# Shaping a nanobody against NmtR

A leucine on a β-strand of the target, a nonpolar side chain with several arginines nearby, sat against the CDR3 loop of the starting nanobody. That target was NmtR, a bacterial helix-turn-helix transcriptional regulator. No binding measurements lie behind this account: every structure and every outcome was computed.

Target sequence: MATEPGTQGGCAGLLKILADETRLAVVRQLMDGPKHVGDINASLELEQSLLSHHLKVLREAGLVLSRRDGKAVLYSLAPEYRSSLPGEAIDLGCCLISFDDITG

Starting nanobody: DVQLVESGGGLVQAGGSLGLSCAASGTLSNIVKMGWYRQAPGKQREMVATSDILGSIRYADSAKGRFTISRDNAKNTVYLQMNSLKPEDTAVYYCNYLLTEDDGESVFYWGQGTQVTVSS

Computed backbone of the complex, before any changes:
């Protein structure tokens, strides 16, 4: 990856954040709509502090938003990253990540 | 408790330029993203330009090549320089900050908006 100051480095920065199996899995789940932390962790089965770390990284990058919902925390994909195209994809603005999972 | 105050809007002829500024005050820990949005009459609010904590800048297609977002971290101020203005740029322009609060909540703060009118 080129290291050019002043270019649109956001795509590279966002790609680095998404180049993690756990964070990618979290974002994919949130394409279906908001989920509580427990629902996100149902399939991931991570230790709570580790999941919290990944969620913090995503939140601080602006990829996900968090909102308190009673005693639980609700996470959602930031709306600018939702693709307008049919299918499962993340629109980073400079590029589109399409997932190859064609499940019936 | 964050307050955002926009300034710099006004009436300008097509082809002209305007510079907007947004001064932020209050507790500004854990800034995630800041930017400019606009809303024309009868339309939805749309992103114009954003700058995130990683230094990534994103422009709407309608703004690319004409608008420049920048910021002065020491003054907690974000700017939008708008050149080659067109009548379709007429809108209320809003400054926006996205913060993560101490409890981990994502909170958007919006300014009151500043009117930009571009006459043909």

Residues are numbered sequentially along each chain, not by an antibody scheme. The leucine was target L65, covered by binder L98, S106 and F108, with the backbone of S106 also paired to target S66. In CDR1, V32 rested on target E60 and K33 formed a salt bridge with target E80, while S56 in CDR2 touched target G10. Each variant was made by substitution in the binder, starting from the running best, and was compared with it.

## Along CDR2 and CDR3

The first variant, I57Y, replaced a CDR2 isoleucine that only grazed target Q8. Predicted binding was much stronger, and this became the running best. Y57 made a backbone-to-backbone hydrogen bond with target G9. Elsewhere, binder K33 gained a hydrogen bond to target Y81, and binder L54 settled on target A61. Isoleucine has the same backbone groups, so the ring probably acted indirectly, giving the target's glycine-rich N-terminal loop a broad surface along which to line up.

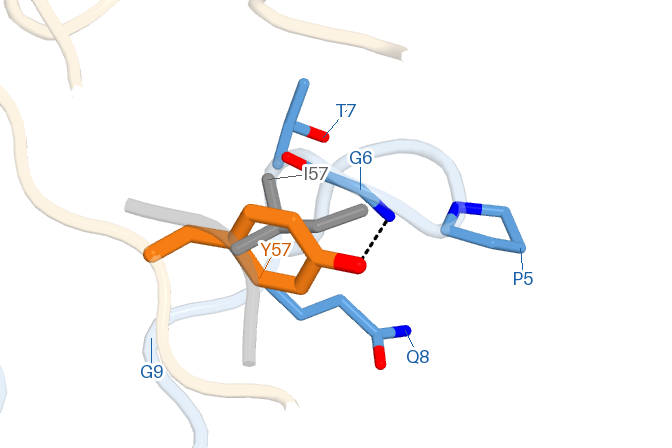
I57Y, with the old side chain in gray, the new one in orange, and target P5, G6, T7, Q8 and G9 in blue. The close-ups each come from a single predicted structure, whose polar contacts are dashed; the description keeps to bonds found in a majority of the models.

G104A added a methyl group to a CDR3 glycine whose backbone hydrogen-bonded to target R59 and S66. The variant was far inferior by the score and was dropped. It could not be placed reliably on the target, leaving no new contacts to read. Glycine allows backbone angles and close approaches that alanine resists, and this loop may have needed either.

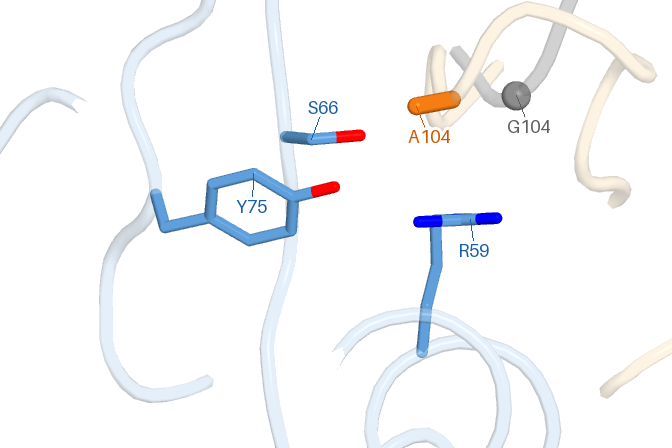
G104A beside target R59, S66 and Y75.

L54E put a carboxylate in place of the CDR2 leucine lying against target G13 and A61. Predicted binding was much weaker, so leucine stayed. No dependable model of the complex emerged. These small helix residues offer no side-chain partner for a charge, and glutamate would probably have had to shed water with little in return.

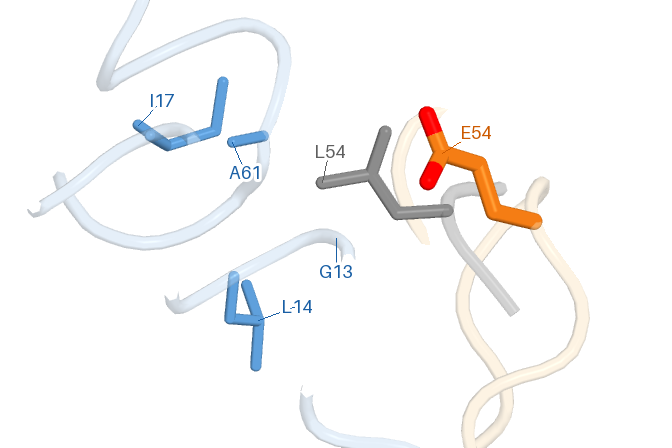
L54E laid onto the earlier design's pose, with target G13, L14, I17 and A61.

L54I exchanged the same leucine, on target G13 and A61, for its isomer. Predicted binding was essentially unchanged, and the running best stood. I54 kept both contacts and added target L14, while binder framework residue F67 gained a backbone hydrogen bond with target G6. Together, the two substitutions suggested that nonpolar character mattered here more than the exact branching.

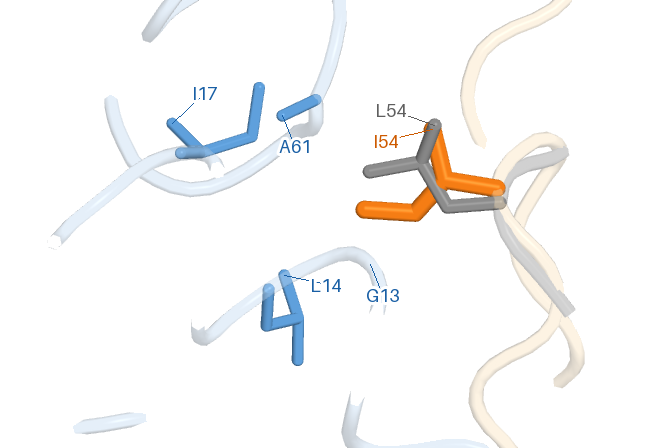
L54I among target G13, L14, I17 and A61.

S56T/Y59W/L98F enlarged three side chains. S56 had hydrogen-bonded to the backbone of target G10 and touched target L14, Y59 had lain on target T7, and L98 on target L65. By the score the combination was far inferior, and it was discarded. With no trustworthy binding geometry, crowding was only a plausible explanation, and no single substitution could be blamed.

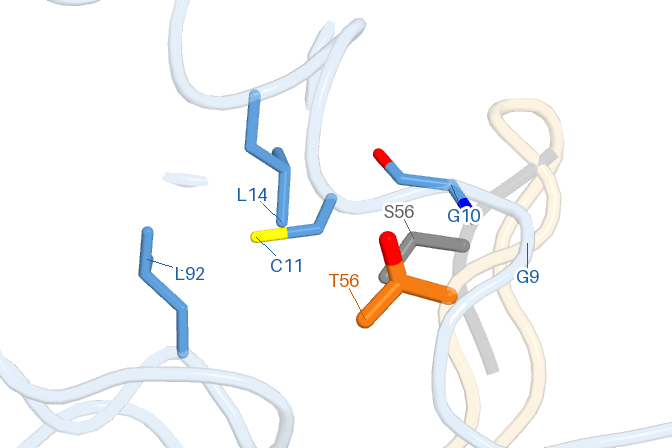
S56T near target G9, G10, C11, L14 and L92.

L98W changed only the CDR3 leucine that met target L65. Predicted binding became much weaker, and L98 was retained. The variant found no convincing position on the target. An indole ring was probably too large for a space that suited leucine, which would also fit the preceding result without proving that L98F caused it.

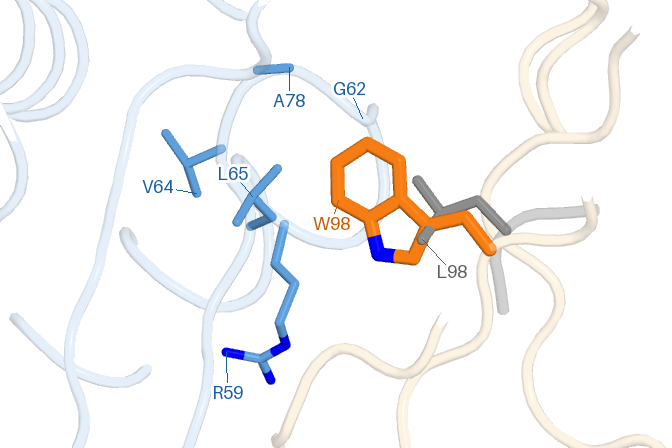
L98W with target R59, G62, V64, L65 and A78.

## Around the helix bearing target E60 and A61

D52N turned a CDR2 aspartate, in marginal contact with target L14, A61 and Y81, into its neutral amide. The variant was superior by the score and became the running best. N52 hydrogen-bonded to the backbone of target A61, although binder K33 lost its bond to target Y81. Asparagine can donate a hydrogen bond to a backbone carbonyl, which a charged aspartate cannot, and this probably explained the gain from so small a change in shape.

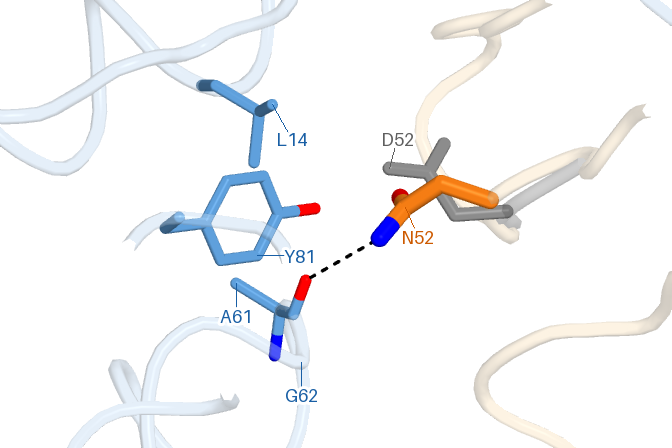
D52N beside target L14, A61, G62 and Y81.

In CDR1, N30L replaced an asparagine that just brushed target E60. Predicted binding was stronger, and the substitution was carried forward. L30 now rested against that glutamate. A glutamate has methylene groups beneath its charged tip, and leucine may have covered these while leaving the carboxylate in water.

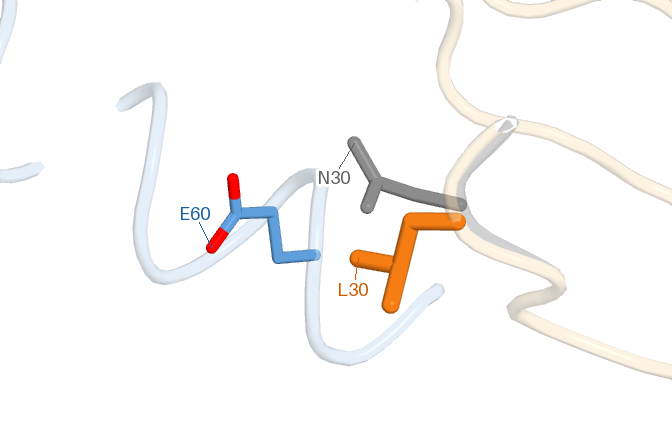
N30L next to target E60.

I53M altered a CDR2 isoleucine that also lay at the very edge of contact with target E60. The two designs were about level by the score, so I53 remained. M53 had no consistent partner. Binder S106 gained a hydrogen bond to target S66, while binder L54 lost touch with target L14. Position 53 appeared to contribute little with either side chain.

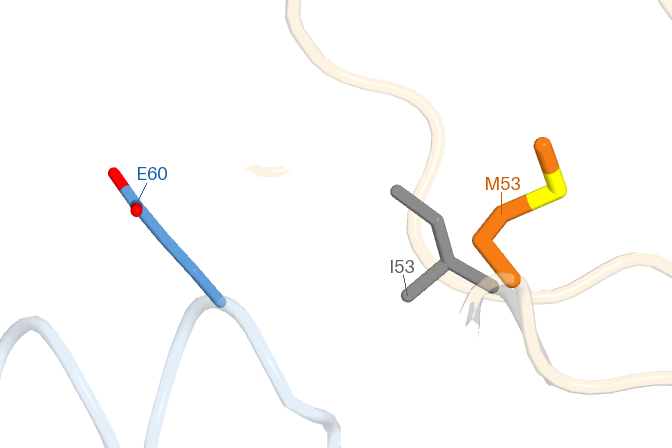
I53M shown with target E60.

## The target's N-terminal loop and the strand around its L65

Y57R replaced the tyrosine that by now lay across target T3, T7, Q8 and G9 and paired with the backbone of G9. Predicted binding was weaker, and tyrosine was kept. R57 preserved the backbone pairing, but its side chain went to target E4, touching it and hydrogen-bonding to its backbone. Binder N52 lost its bond to target A61, and binder L54 its contact with target I17. A flexible arginine seemed to support the loop less well than tyrosine did, with effects on neighbouring CDR2 residues.

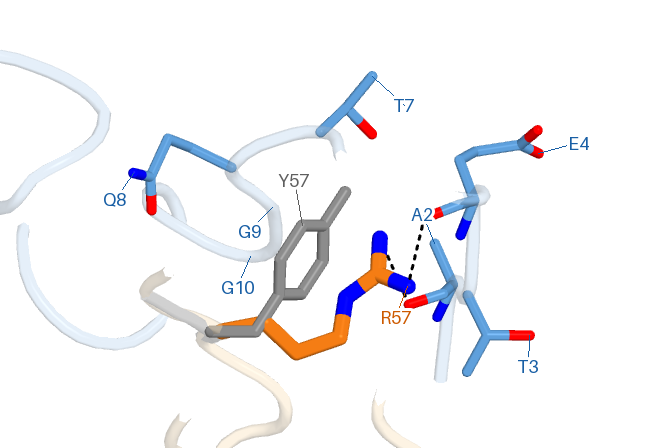
Y57R along the target loop, including T3, E4, T7, Q8 and G9.

F108Y added a hydroxyl to the CDR3 ring resting on target L65. This made no appreciable difference to predicted binding and was not adopted. Y108 held the same contact, and binder S70 picked up one with target A2. The ring common to both residues presumably did the work.

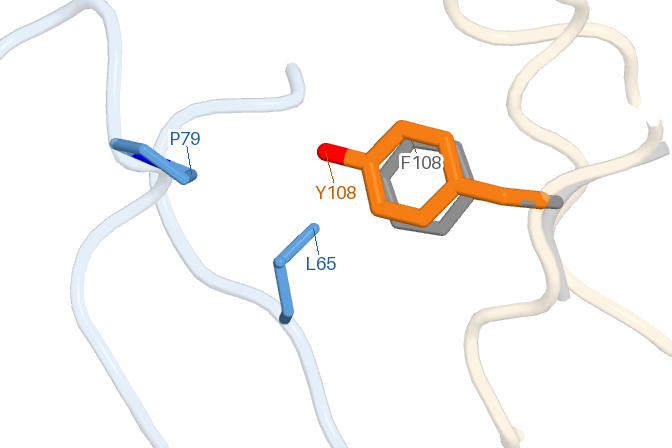
F108Y near target L65 and P79.

R58Q/E105P/S106K involved both CDR2 and CDR3. R58 had formed a salt bridge with target D91, leaned on target E80, and hydrogen-bonded to the backbones of target E80, D91 and L92. E105 had only skimmed target S66, R67 and R68, whereas S106 had touched target L65 and bonded to the backbone of target S66. The variant proved far inferior by the score and was set aside. Its placement on the target was too uncertain to interpret. Any of the substitutions could have contributed: glutamine lacks arginine's charge and reach, proline constrains the backbone, and lysine needs much more room than serine.

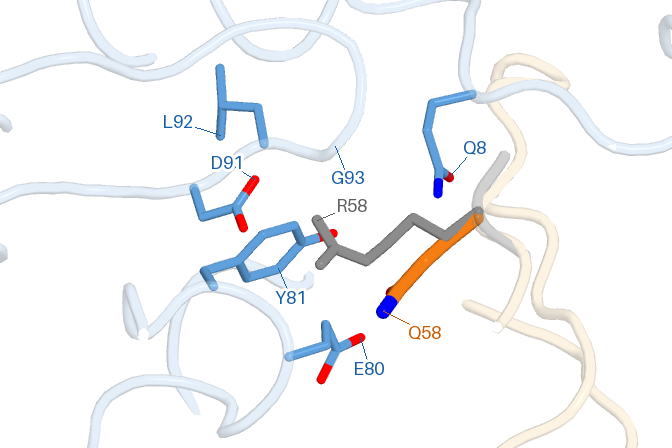
R58Q laid onto the earlier design's pose, with target Q8, E80, Y81, D91, L92 and G93.

N52M/S56Q/Y57F stayed within CDR2. N52 had bonded to the backbone of target A61, S56 had paired with target G10 and touched target L14, and Y57 had lined the N-terminal loop. Weaker predicted binding left the running best in place. M52 lay against target E80 and Y81, Q56 bonded to the backbone of target G10 and touched target L14 and Y81, and F57 had no stable contact. Among other shifts, binder R58 lost its bond to target L92, and binder D102 came near the like charge of target E60. The interface seemed to have rearranged, so the loss could not be assigned to the missing tyrosine hydroxyl alone.

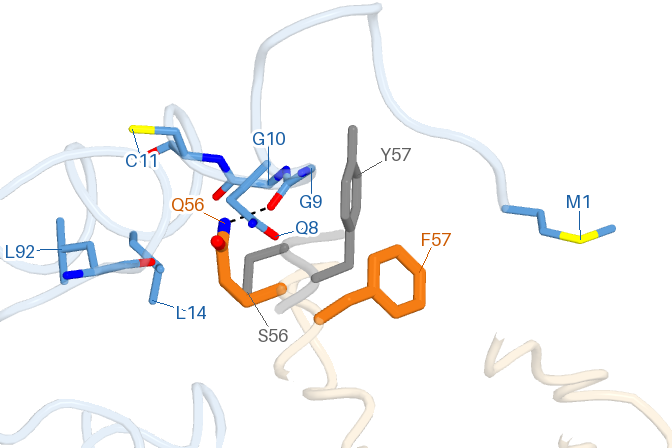
S56Q and Y57F with target residues including Q8, G9, G10 and L14.

## The acidic residues of the target site

V32N put a polar amide in place of the CDR1 valine resting on target E60. The result was inferior by the score, and valine stayed. N32 hydrogen-bonded to the backbone of that glutamate instead of packing against it. The new bond apparently did not repay the lost nonpolar contact and the cost of taking an amide out of water.

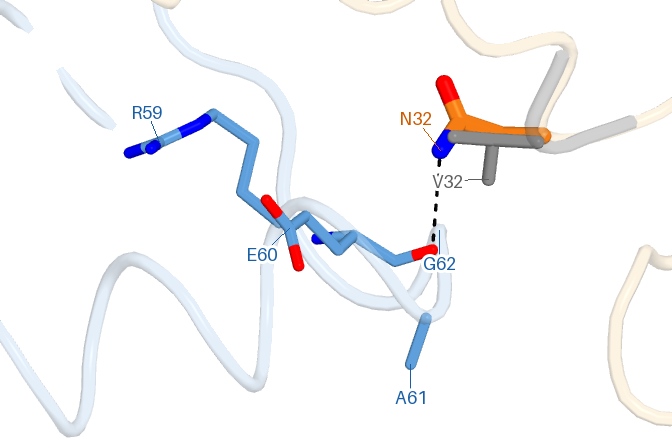
V32N beside target R59, E60, A61 and G62.

V32R gave the same position, against target E60, a long and positively charged side chain. Predicted binding was far weaker, and the substitution was rejected. No reliable complex was obtained, despite the prospect of pairing opposite charges. Taken with V32N, this suggested a confined spot suited to a compact nonpolar residue.

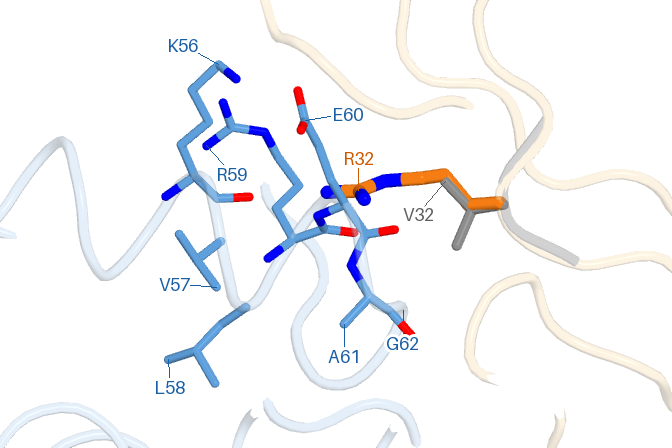
V32R laid onto the earlier design's pose, with target K56 through G62.

R58Y exchanged the arginine that paired with target D91 and bonded to the backbones of target E80, D91 and L92. This variant was inferior by the score, so R58 was retained. Y58 spread over target E80, Y81, D91, L92 and G93, hydrogen-bonding to D91 and the backbone of E80. However, the salt bridge and the other backbone bonds were gone, as was the contact of binder L54 with target I17. Wider coverage was probably a poor replacement for a positive group that could donate hydrogen bonds in several directions.

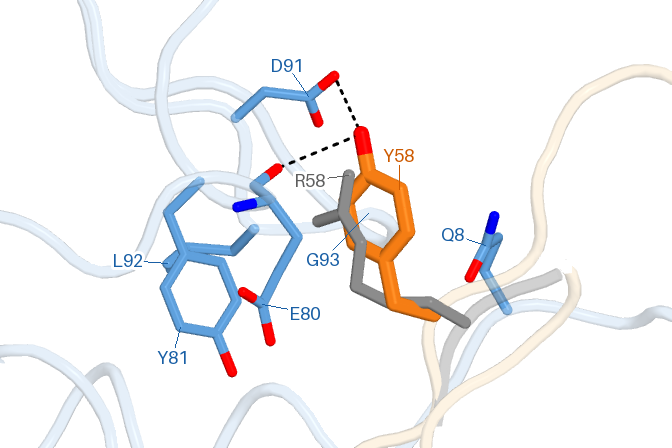
R58Y among target Q8, E80, Y81, D91, L92 and G93.

## The strand edge and the flanks of the interface

I53V/S56G/S106Y trimmed two CDR2 side chains and enlarged one in CDR3. I53 had scarcely reached target E60, S56 had met target G10 and L14, and S106 had lain against target L65 while bonding to target S66. Predicted binding turned out much weaker, and none of the three was kept. The model gave no clear binding arrangement. Both variants with a large residue at position 106 had now fared very badly, hinting at limited room beside the strand, although neither isolated that substitution.

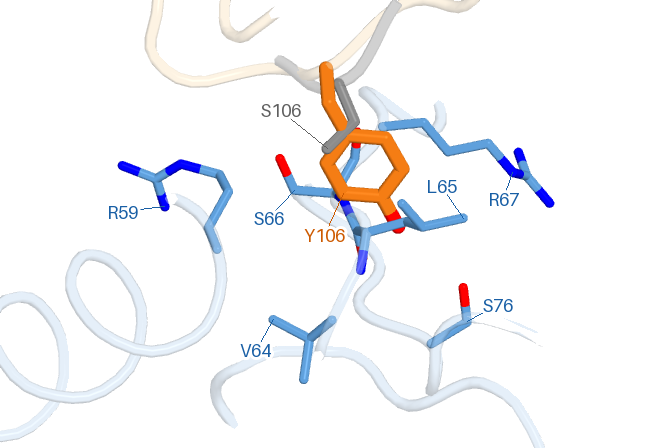
S106Y laid onto the earlier design's pose, with target R59, V64, L65, S66, R67 and S76.

L28I/T100V/E105V introduced three β-branched nonpolar residues. L28 had no lasting target contact, T100 had rested on target R59, and E105 had lain loosely beside target S66, R67 and R68. Predicted binding was stronger, making this the running best. I28 still had no steady partner, V100 kept the contact with target R59, and V105 packed against target R68. Binder S106 also gained hydrogen bonding to target S66. Valine favors an extended backbone and can cover the aliphatic stem of an arginine, so the CDR3 changes were plausible contributors, but their separate effects remained unknown.

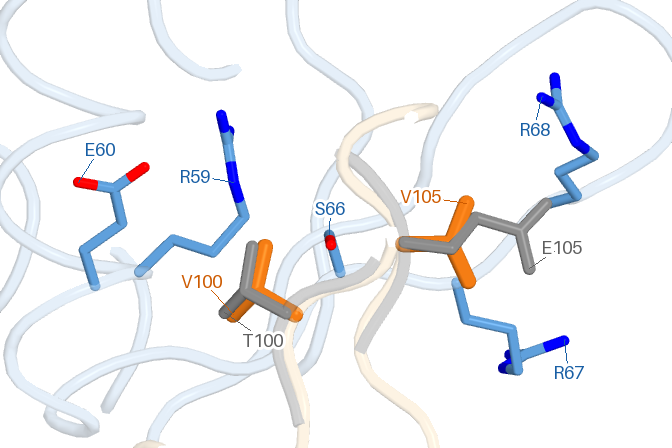
E105V and T100V with target R59, E60, S66, R67 and R68.

S51H enlarged a CDR2 serine that made no persistent contact with the target. The variant was about equal by the score and was not carried forward. Histidine found no steady partner either, suggesting that this side chain lay outside the binding surface.

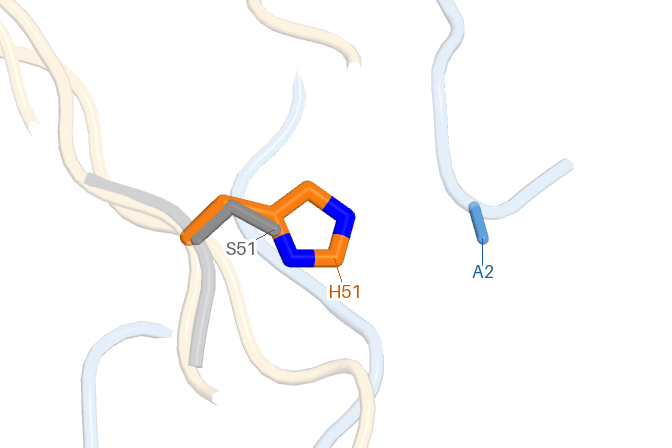
S51H shown with target A2.

## The interface as a whole

The best design overall carried L28I/N30L/D52N/I57Y/T100V/E105V. Its predicted binding was much stronger than that of the starting nanobody, and its interface was modelled with confidence.

Final nanobody: DVQLVESGGGLVQAGGSLGLSCAASGTISLIVKMGWYRQAPGKQREMVATSNILGSYRYADSAKGRFTISRDNAKNTVYLQMNSLKPEDTAVYYCNYLLVEDDGVSVFYWGQGTQVTVSS

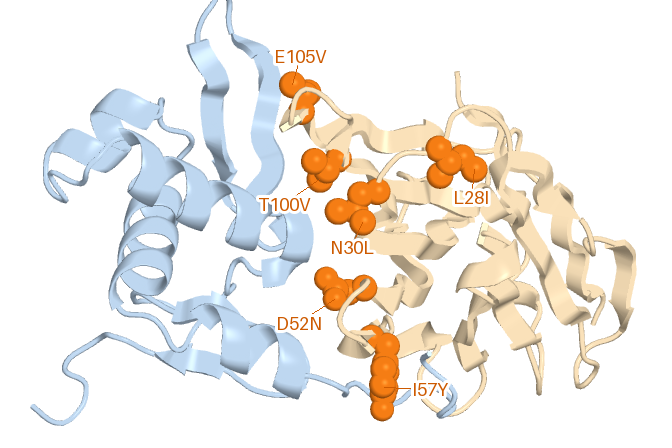
The whole final complex, with the target in pale blue, the binder in pale orange, and side chains that differ from the start as orange spheres.

In CDR2, the predictions favored tyrosine at position 57 to support the target's N-terminal loop, which binder Y59, K64 and F67 also contacted. They favored a neutral hydrogen-bond donor at 52 for the backbone of target A61, leucine or isoleucine at 54 for the patch around target G13 and A61, and arginine at 58 for target D91 and the nearby backbone. In CDR1, leucine at 30 and valine at 32 were preferred against target E60 despite its charge, while K33 supplied a salt bridge to target E80.

In CDR3, the favored arrangement was a close fit along the target strand: leucine at 98 and an aromatic ring at 108 over target L65, glycine at 104, and binder D103 paired with target R68. Serine at 106 and valines at 100 and 105 belonged to this arrangement too, though they were tested only in combinations. The predictions argued against a negative charge at 52 or 54, a polar or long side chain at 32, arginine at 57, loss of the arginine at 58, and added bulk at 98, 104 and probably 106.